# Tuning a minibinder against an Amycolatopsis DNA ligase

The target is an ATP-dependent DNA ligase from Amycolatopsis, possibly just one domain of it.

Target sequence: MKPAFVLHEHWRPRHHFDLRLEEDGVLRSWAVPRGLPPDATGNRLAVAVPDHAMDHLAYEDDTKKVADTGWWEEHDRTEKRILFTLHGRTESVRYALIRTDRDWLLHRTREQPPAQAARS

Starting minibinder: MEEEEIERVIRRLNRLFRRYSRPFREAFEDSGNPFNPDDKQVERAWSYFFREFDRFAKELAPIDSRLIEEIIARY

Modelled complex:
């Protein structure tokens, strides 16, 4: 089965993004205030937040919208690093979450897998 | 890439993150609900973070992506 992901765009208390990855029946969640990095130089702070229930996957309201969604693919993991690909609505992009002391760095890797359209 | 250089980058990342995320993370840990605008700690953490975000982003930007890729390979 392909585990789901969602990127929420949220406007309360202020504009930010939340990345959520399905794992073990819950949504592992990080606040990523400026959203996913657009390239390998645009590293972003990711703050781990409490897990959310799976019914949050498609949740929307006046202040929260689904910005992207699809499935994610883990390539490697240690206790300090998760290497993965997000297969979103229009593209697939590889990232790393790198644990620092208490927070994470979200990094878009310089090398990407060969291009595959989300629809062919 | 030299192990000492990688360790220096990690220490710098830790210092940056501790400086800019600490009130935000403490509010999350204390409140249990990072999205409750009625909680003063949550409100202060979000206000602090957004007020300081541009400075944080400028300090993070010079970290060489090559060094980050080396950290990924070793972690």
């Amino acid at each position: 089965m392909k585990p789901a992901f969602v990127l929420h765009e949220h406007w309360r208390p202020r504009h930010h993004f939340d990345l959520r990855l399905e794992e073990d029946g819950v949504l592992r969640s990080w606040a990523v205030p400026r959203g996913l990095p657009p390239d390998a130089t645009g590293n972003r702070l990711a703050v781990a937040v409490p897990d959310h229930a799976m019914d949050h996957l498609a949740y929307e309201d006046d202040t929260k919208k689904v910005a992207d969604t699809g499935w994610w693919e883990e390539h490697d993991r240690t206790e300090k690093r998760i290497l993965f690909t997000l297969h979103g609505r229009t593209e697939s992009v590889r990232y790393a979450l790198i644990r620092t002391d208490r927070d994470w760095l979200l990094h878009r890797t310089r090398e990407q897998p060969p291009a595959q359209a989300a629809r062919s | 890439m030299e192990e000492e250089e990688i360790e220096r980058v990690i220490r710098r990342l830790n210092r940056l993150f501790r400086r800019y995320s600490r009130p935000f993370r403490e509010a999350f840990e204390d409140s249990g609900n990072p999205f409750n605008p009625d909680d003063k700690q949550v409100e202060r953490a979000w206000s602090y973070f957004f007020r300081e975000f541009d400075r944080f982003a400028k300090e993070l930007a010079p970290i060489d992506s090559r060094l980050i890729e080396e950290i990924i390979a070793r972690y």

All structures and outcomes here are computed, not measured, so real binding may differ.

## 1. What does F17V+E29D+F49L+I72A do?

Result: The mutant ranks lower than its parent, the starting design. In the parent, binder F17 and F49 share target L45, binder E29 pairs with target R102, and binder I72 rests against target A96 and I98. Shortening all four may remove too much contact, but the mutant has no reliable pose, and no single mutation can be blamed.

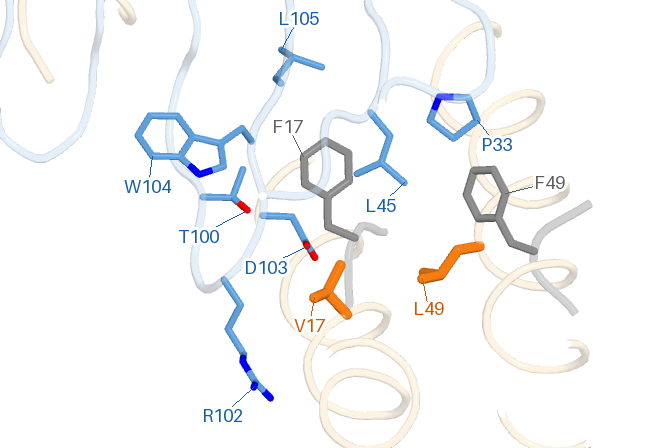
F17V and F49L laid onto the parent's pose near target P33, L45 and L105, with old side chains gray, new ones orange and target residues blue. The close-ups each come from a single predicted structure, whose polar contacts are dashed; the description keeps to bonds found in a majority of the models.

## 2. How does I10Y+R25H fare?

Result: Predicted affinity rises, and this becomes the parent. Binder I10 has no steady contact, whereas Y10 hydrogen-bonds to the backbone of target R99. Binder H25 trades arginine's salt bridge with target D103 for a hydrogen bond, and no longer puts a positive charge beside target R102. Either mutation could explain the gain.

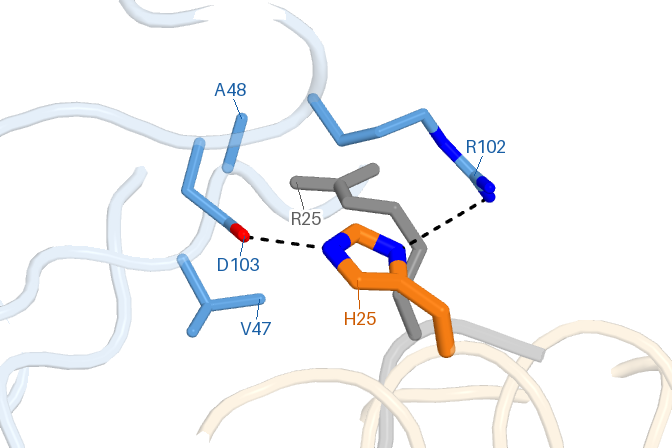
R25H beside target R102 and D103.

## 3. What happens with S21E?

Result: It ranks far lower and is dropped. Binder S21 hydrogen-bonds to target D103. The mutant cannot be placed with confidence, but a longer, negative side chain would plausibly crowd and repel that aspartate.

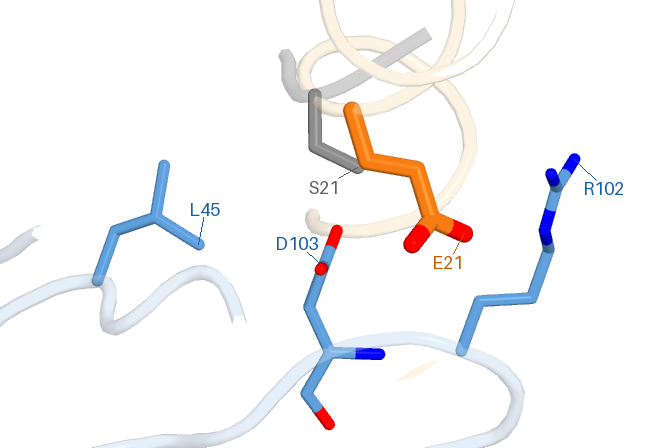
S21E near target L45, R102 and D103.

## 4. Does Y75R change anything?

Result: The ranking holds about level, so the parent stays. The binder's last residue keeps its hydrogen bond to target T78, which uses backbone and needs no particular side chain. Arginine adds contact with target I98 but brings like charge near target K80, and these effects may cancel.

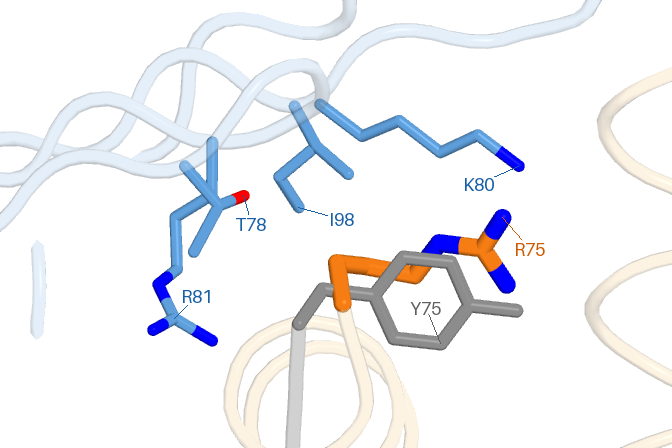
Y75R among target T78, K80 and I98.

## 5. What about S21N+P34M+W46D+Y75W?

Result: The combination is expected to hurt and is set aside. In the parent, binder W46 covers target P13, R14, H16, A31 and P33, a surface aspartate could hardly fill. The mutations also alter the binder's hydrogen-bonding S21, its terminal Y75, and loop residue P34, which has no steady contact. Without a dependable pose, the cause stays open.

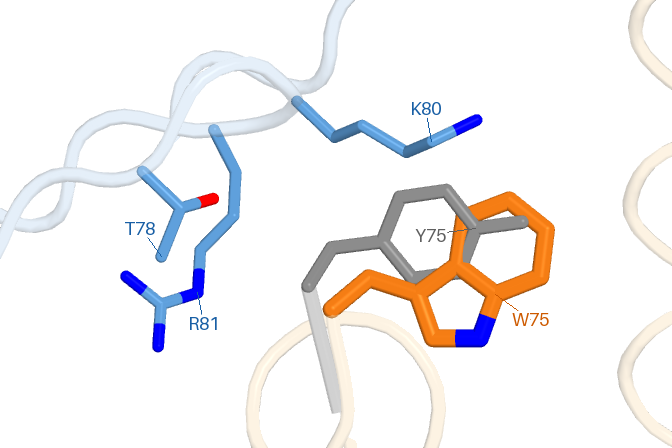
Y75W near target T78, K80 and R81.

## 6. How does F53H compare?

Result: Predicted affinity barely moves, and F53 stays. Both rings lie against target R34 from the binder's second helix, so a smaller, more polar ring appears to serve about equally well.

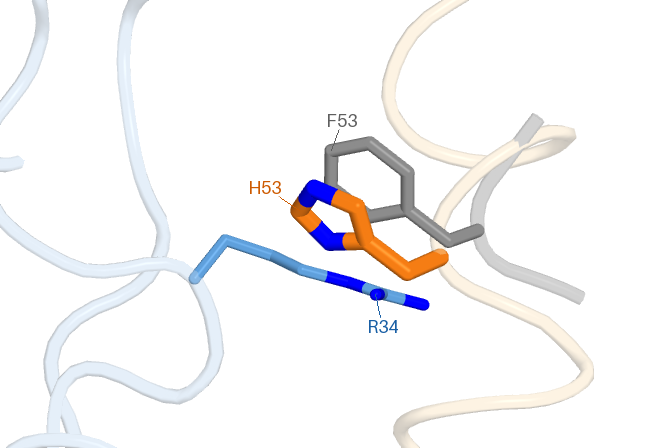
F53H against target R34.

## 7. What is the effect of F17E?

Result: Predicted affinity falls sharply, and the mutant is discarded. Binder F17 sits among target L45, T100, W104 and L105. No trustworthy pose emerges for glutamate, but burying a charge in this largely hydrophobic patch is probably costly.

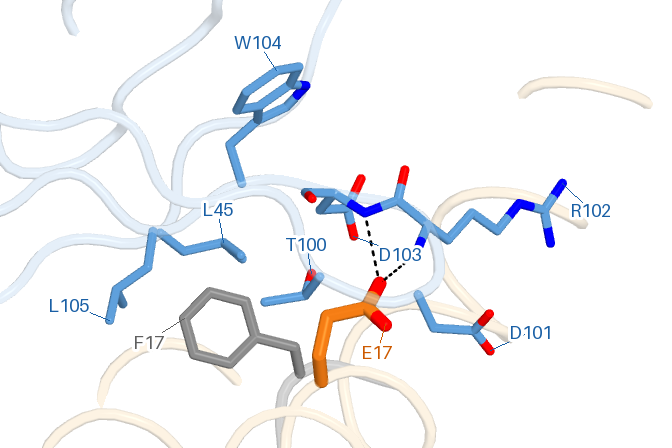
F17E among target L45, T100, W104 and L105.

## 8. Where does L60R land?

Result: It ranks lower, so L60 remains. This leucine, late in the binder's second helix, touches target N43. A long, charged replacement may fit poorly there, though the mutant's placement is too uncertain to show why.

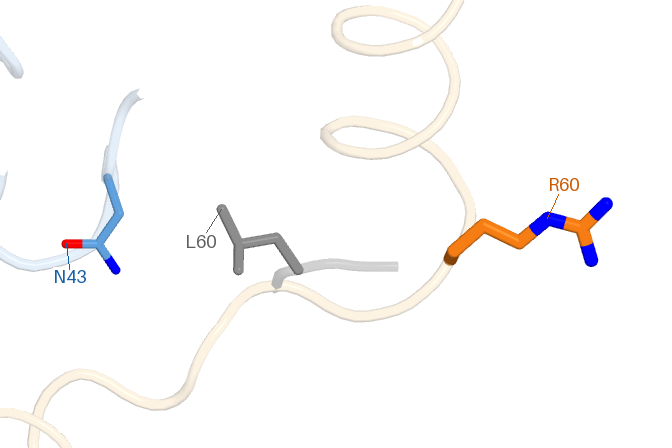
L60R laid onto the parent's pose beside target N43.

## 9. What does L13I+F17V+F24W+A57E do?

Result: The mutant ranks higher and takes over as parent. Binder I13 and W24 keep their predecessors' contacts with target L105 and V47, respectively. Binder V17 retains target L45 and T100, loses W104 and L105, and picks up D103. Binder E57 just brushes target R44, where alanine had no steady contact.

No one mutation can claim the gain. Still, F17V also appeared in mutant 1, so valine is evidently acceptable in at least this company.

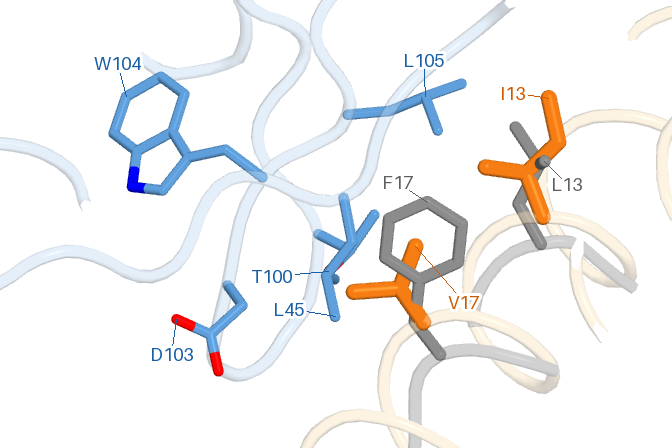
F17V and L13I near target L45, T100 and L105.

## 10. Does R66Q matter?

Result: The ranking is essentially unchanged, and R66 stays. In the binder's third helix, R66 leans on target R110 despite their like charges. Glutamine removes the repulsion but most of the contact too, perhaps an even trade.

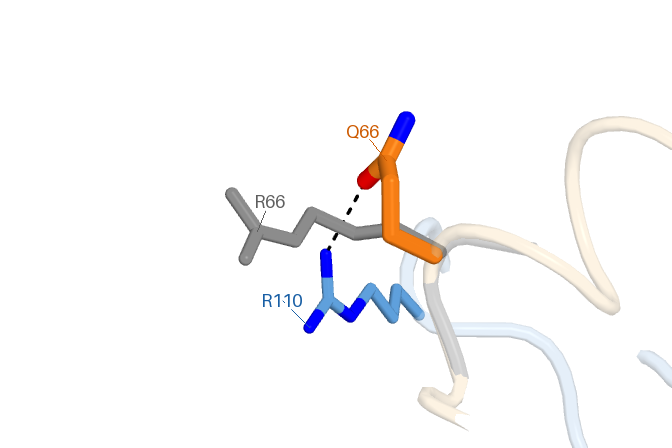
R66Q beside target R110.

## 11. How does S21L fare?

Result: This mutation is expected to hurt and is not kept. Like serine, binder L21 touches target L45 and D103, but it cannot hydrogen-bond to D103. Binder V17 also loses touch with target L45. Together with the glutamate and asparagine mutants, this suggests that position 21 suits a small hydrogen-bond donor.

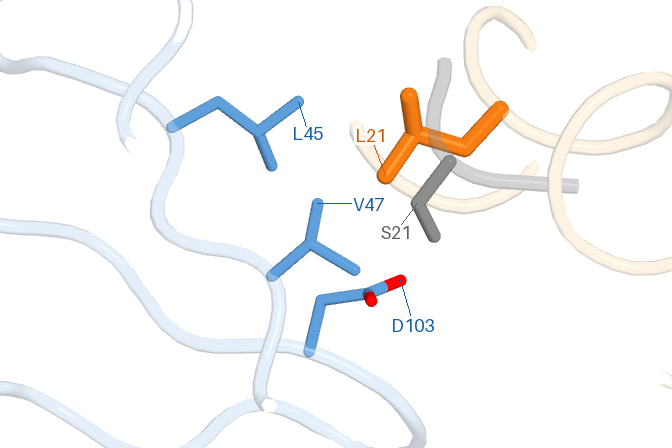
S21L near target L45, V47 and D103.

## 12. What happens with N14R?

Result: Predicted affinity rises, giving a new parent. Binder position 14 still lies against target T100 and D101, but its hydrogen bond to D101 becomes a salt bridge. Matching that acidic loop residue with a positive charge probably helps, as may a salt bridge that appears between binder E29 and target R102.

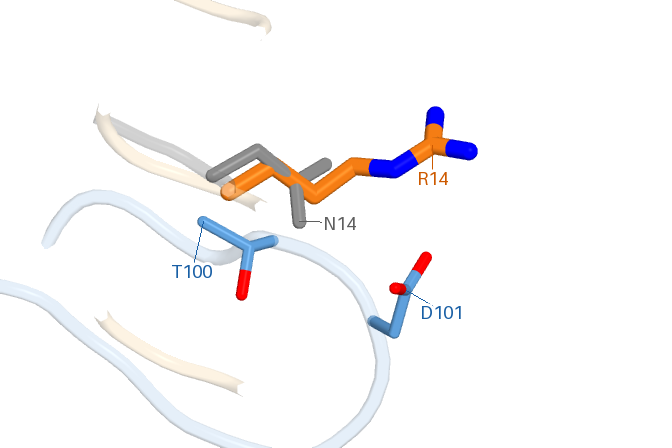
N14R beside target T100 and D101.

## 13. What about Y20F?

Result: The mutant ranks lower, so Y20 stays. At this position in the binder's first helix, either ring only grazes target L45. The contacts do not explain why losing the hydroxyl matters.

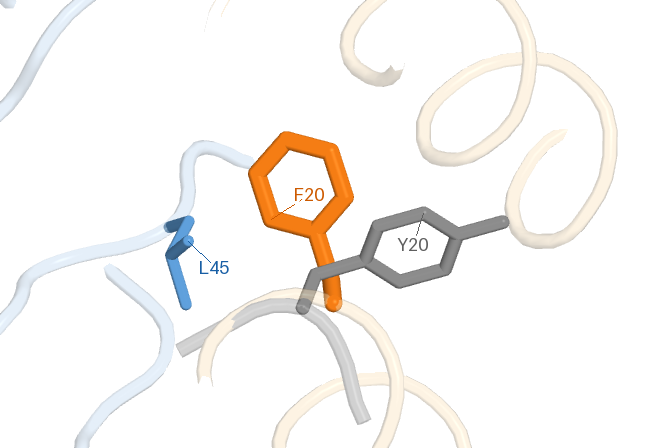
Y20F near target L45.

## 14. And Y20F+F56A?

Result: Predicted affinity falls, and neither mutation is kept. Binder F20 again hardly reaches target L45. Binder F56 lies across target L45 and L105, while alanine holds neither, and binder I13 loses L105 as well. That looks unfavorable, but Y20F ranks lower alone, so the cost of F56A is unclear.

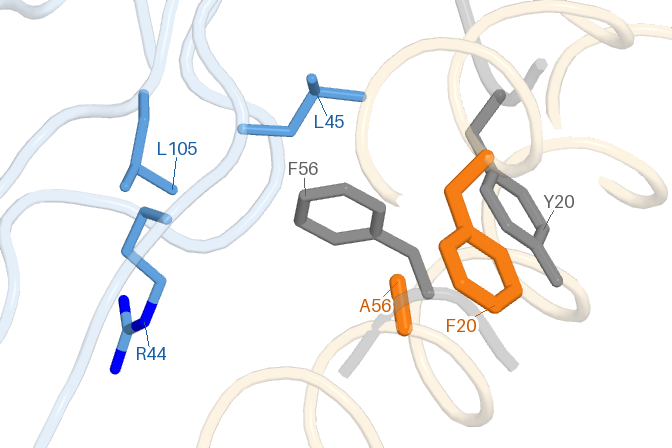
F56A and Y20F near target R44, L45 and L105.

## 15. How does F53L compare?

Result: It ranks far higher and becomes the parent. Binder L53 touches the same target residues as the phenylalanine: P33, R34 and L45. Elsewhere, binder Y10 gains target I98, and binder F35 shifts from target V49 to R12. Since histidine made little difference in an earlier parent, a branched aliphatic side chain may fit better than a ring, though the contacts alone do not explain so large a gain.

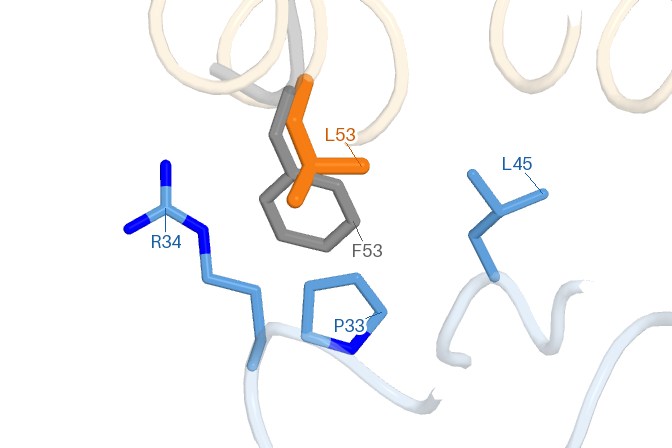
F53L among target P33, R34 and L45.

## 16. What does S47D do?

Result: Predicted affinity stays about the same, so S47 is retained. Its hydrogen bond to target R14 becomes a salt bridge with aspartate. The cost of drawing charged groups out of water may offset the added attraction.

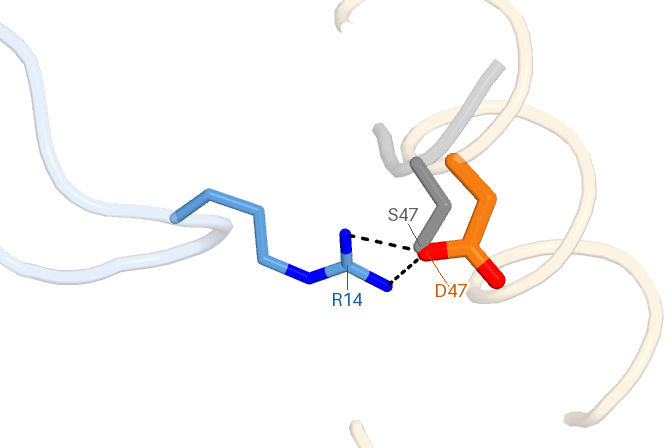
S47D beside target R14.

## The final design

The best design is mutant 15, carrying I10Y+L13I+N14R+F17V+F24W+R25H+F53L+A57E. It ranks far higher than the start, and its interface is predicted with confidence.

Final sequence: MEEEEIERVYRRIRRLVRRYSRPWHEAFEDSGNPFNPDDKQVERAWSYFFRELDRFEKELAPIDSRLIEEIIARY

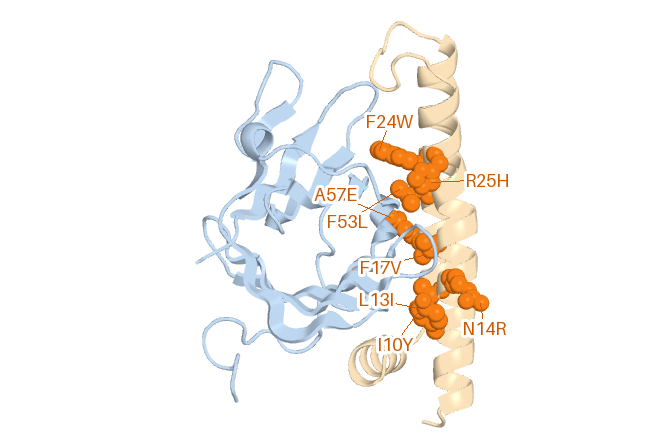
The final complex, with the target pale blue, the binder pale orange and side chains that differ from the start as orange spheres.

## What this target wants

The predictions favor hydrophobic cover over target P33, L45 and L105, supplied by binder I13, V17, F49, L53 and F56. Leucine at 53 is the clearest single gain. Nearby, binder W24 covers target A31, P33 and V47, and W46 meets target P13. The binder's third helix adds I72 against target A96 and I98, and E69 hydrogen-bonded to target H107, though neither is tested alone.

Along the target's R99 to D103 stretch, the predictions favor hydrogen-bond donors and positive charge. Binder Y10 bonds to the R99 backbone, while S21 and H25 bond to D103. Binder R14 and R18 both meet D101, with R18 making the salt bridge in the final model. Acidic side chains face the target's basic ones: binder D54 and E57 pair with target R34, and E57 also with R44.

The predictions disfavor glutamate at binder position 17, larger replacements for S21, phenylalanine at 20 and arginine at 60. The swaps tried singly at 47, 66 and 75 make little difference, so adding a salt bridge or removing a like charge is not by itself enough to raise predicted affinity.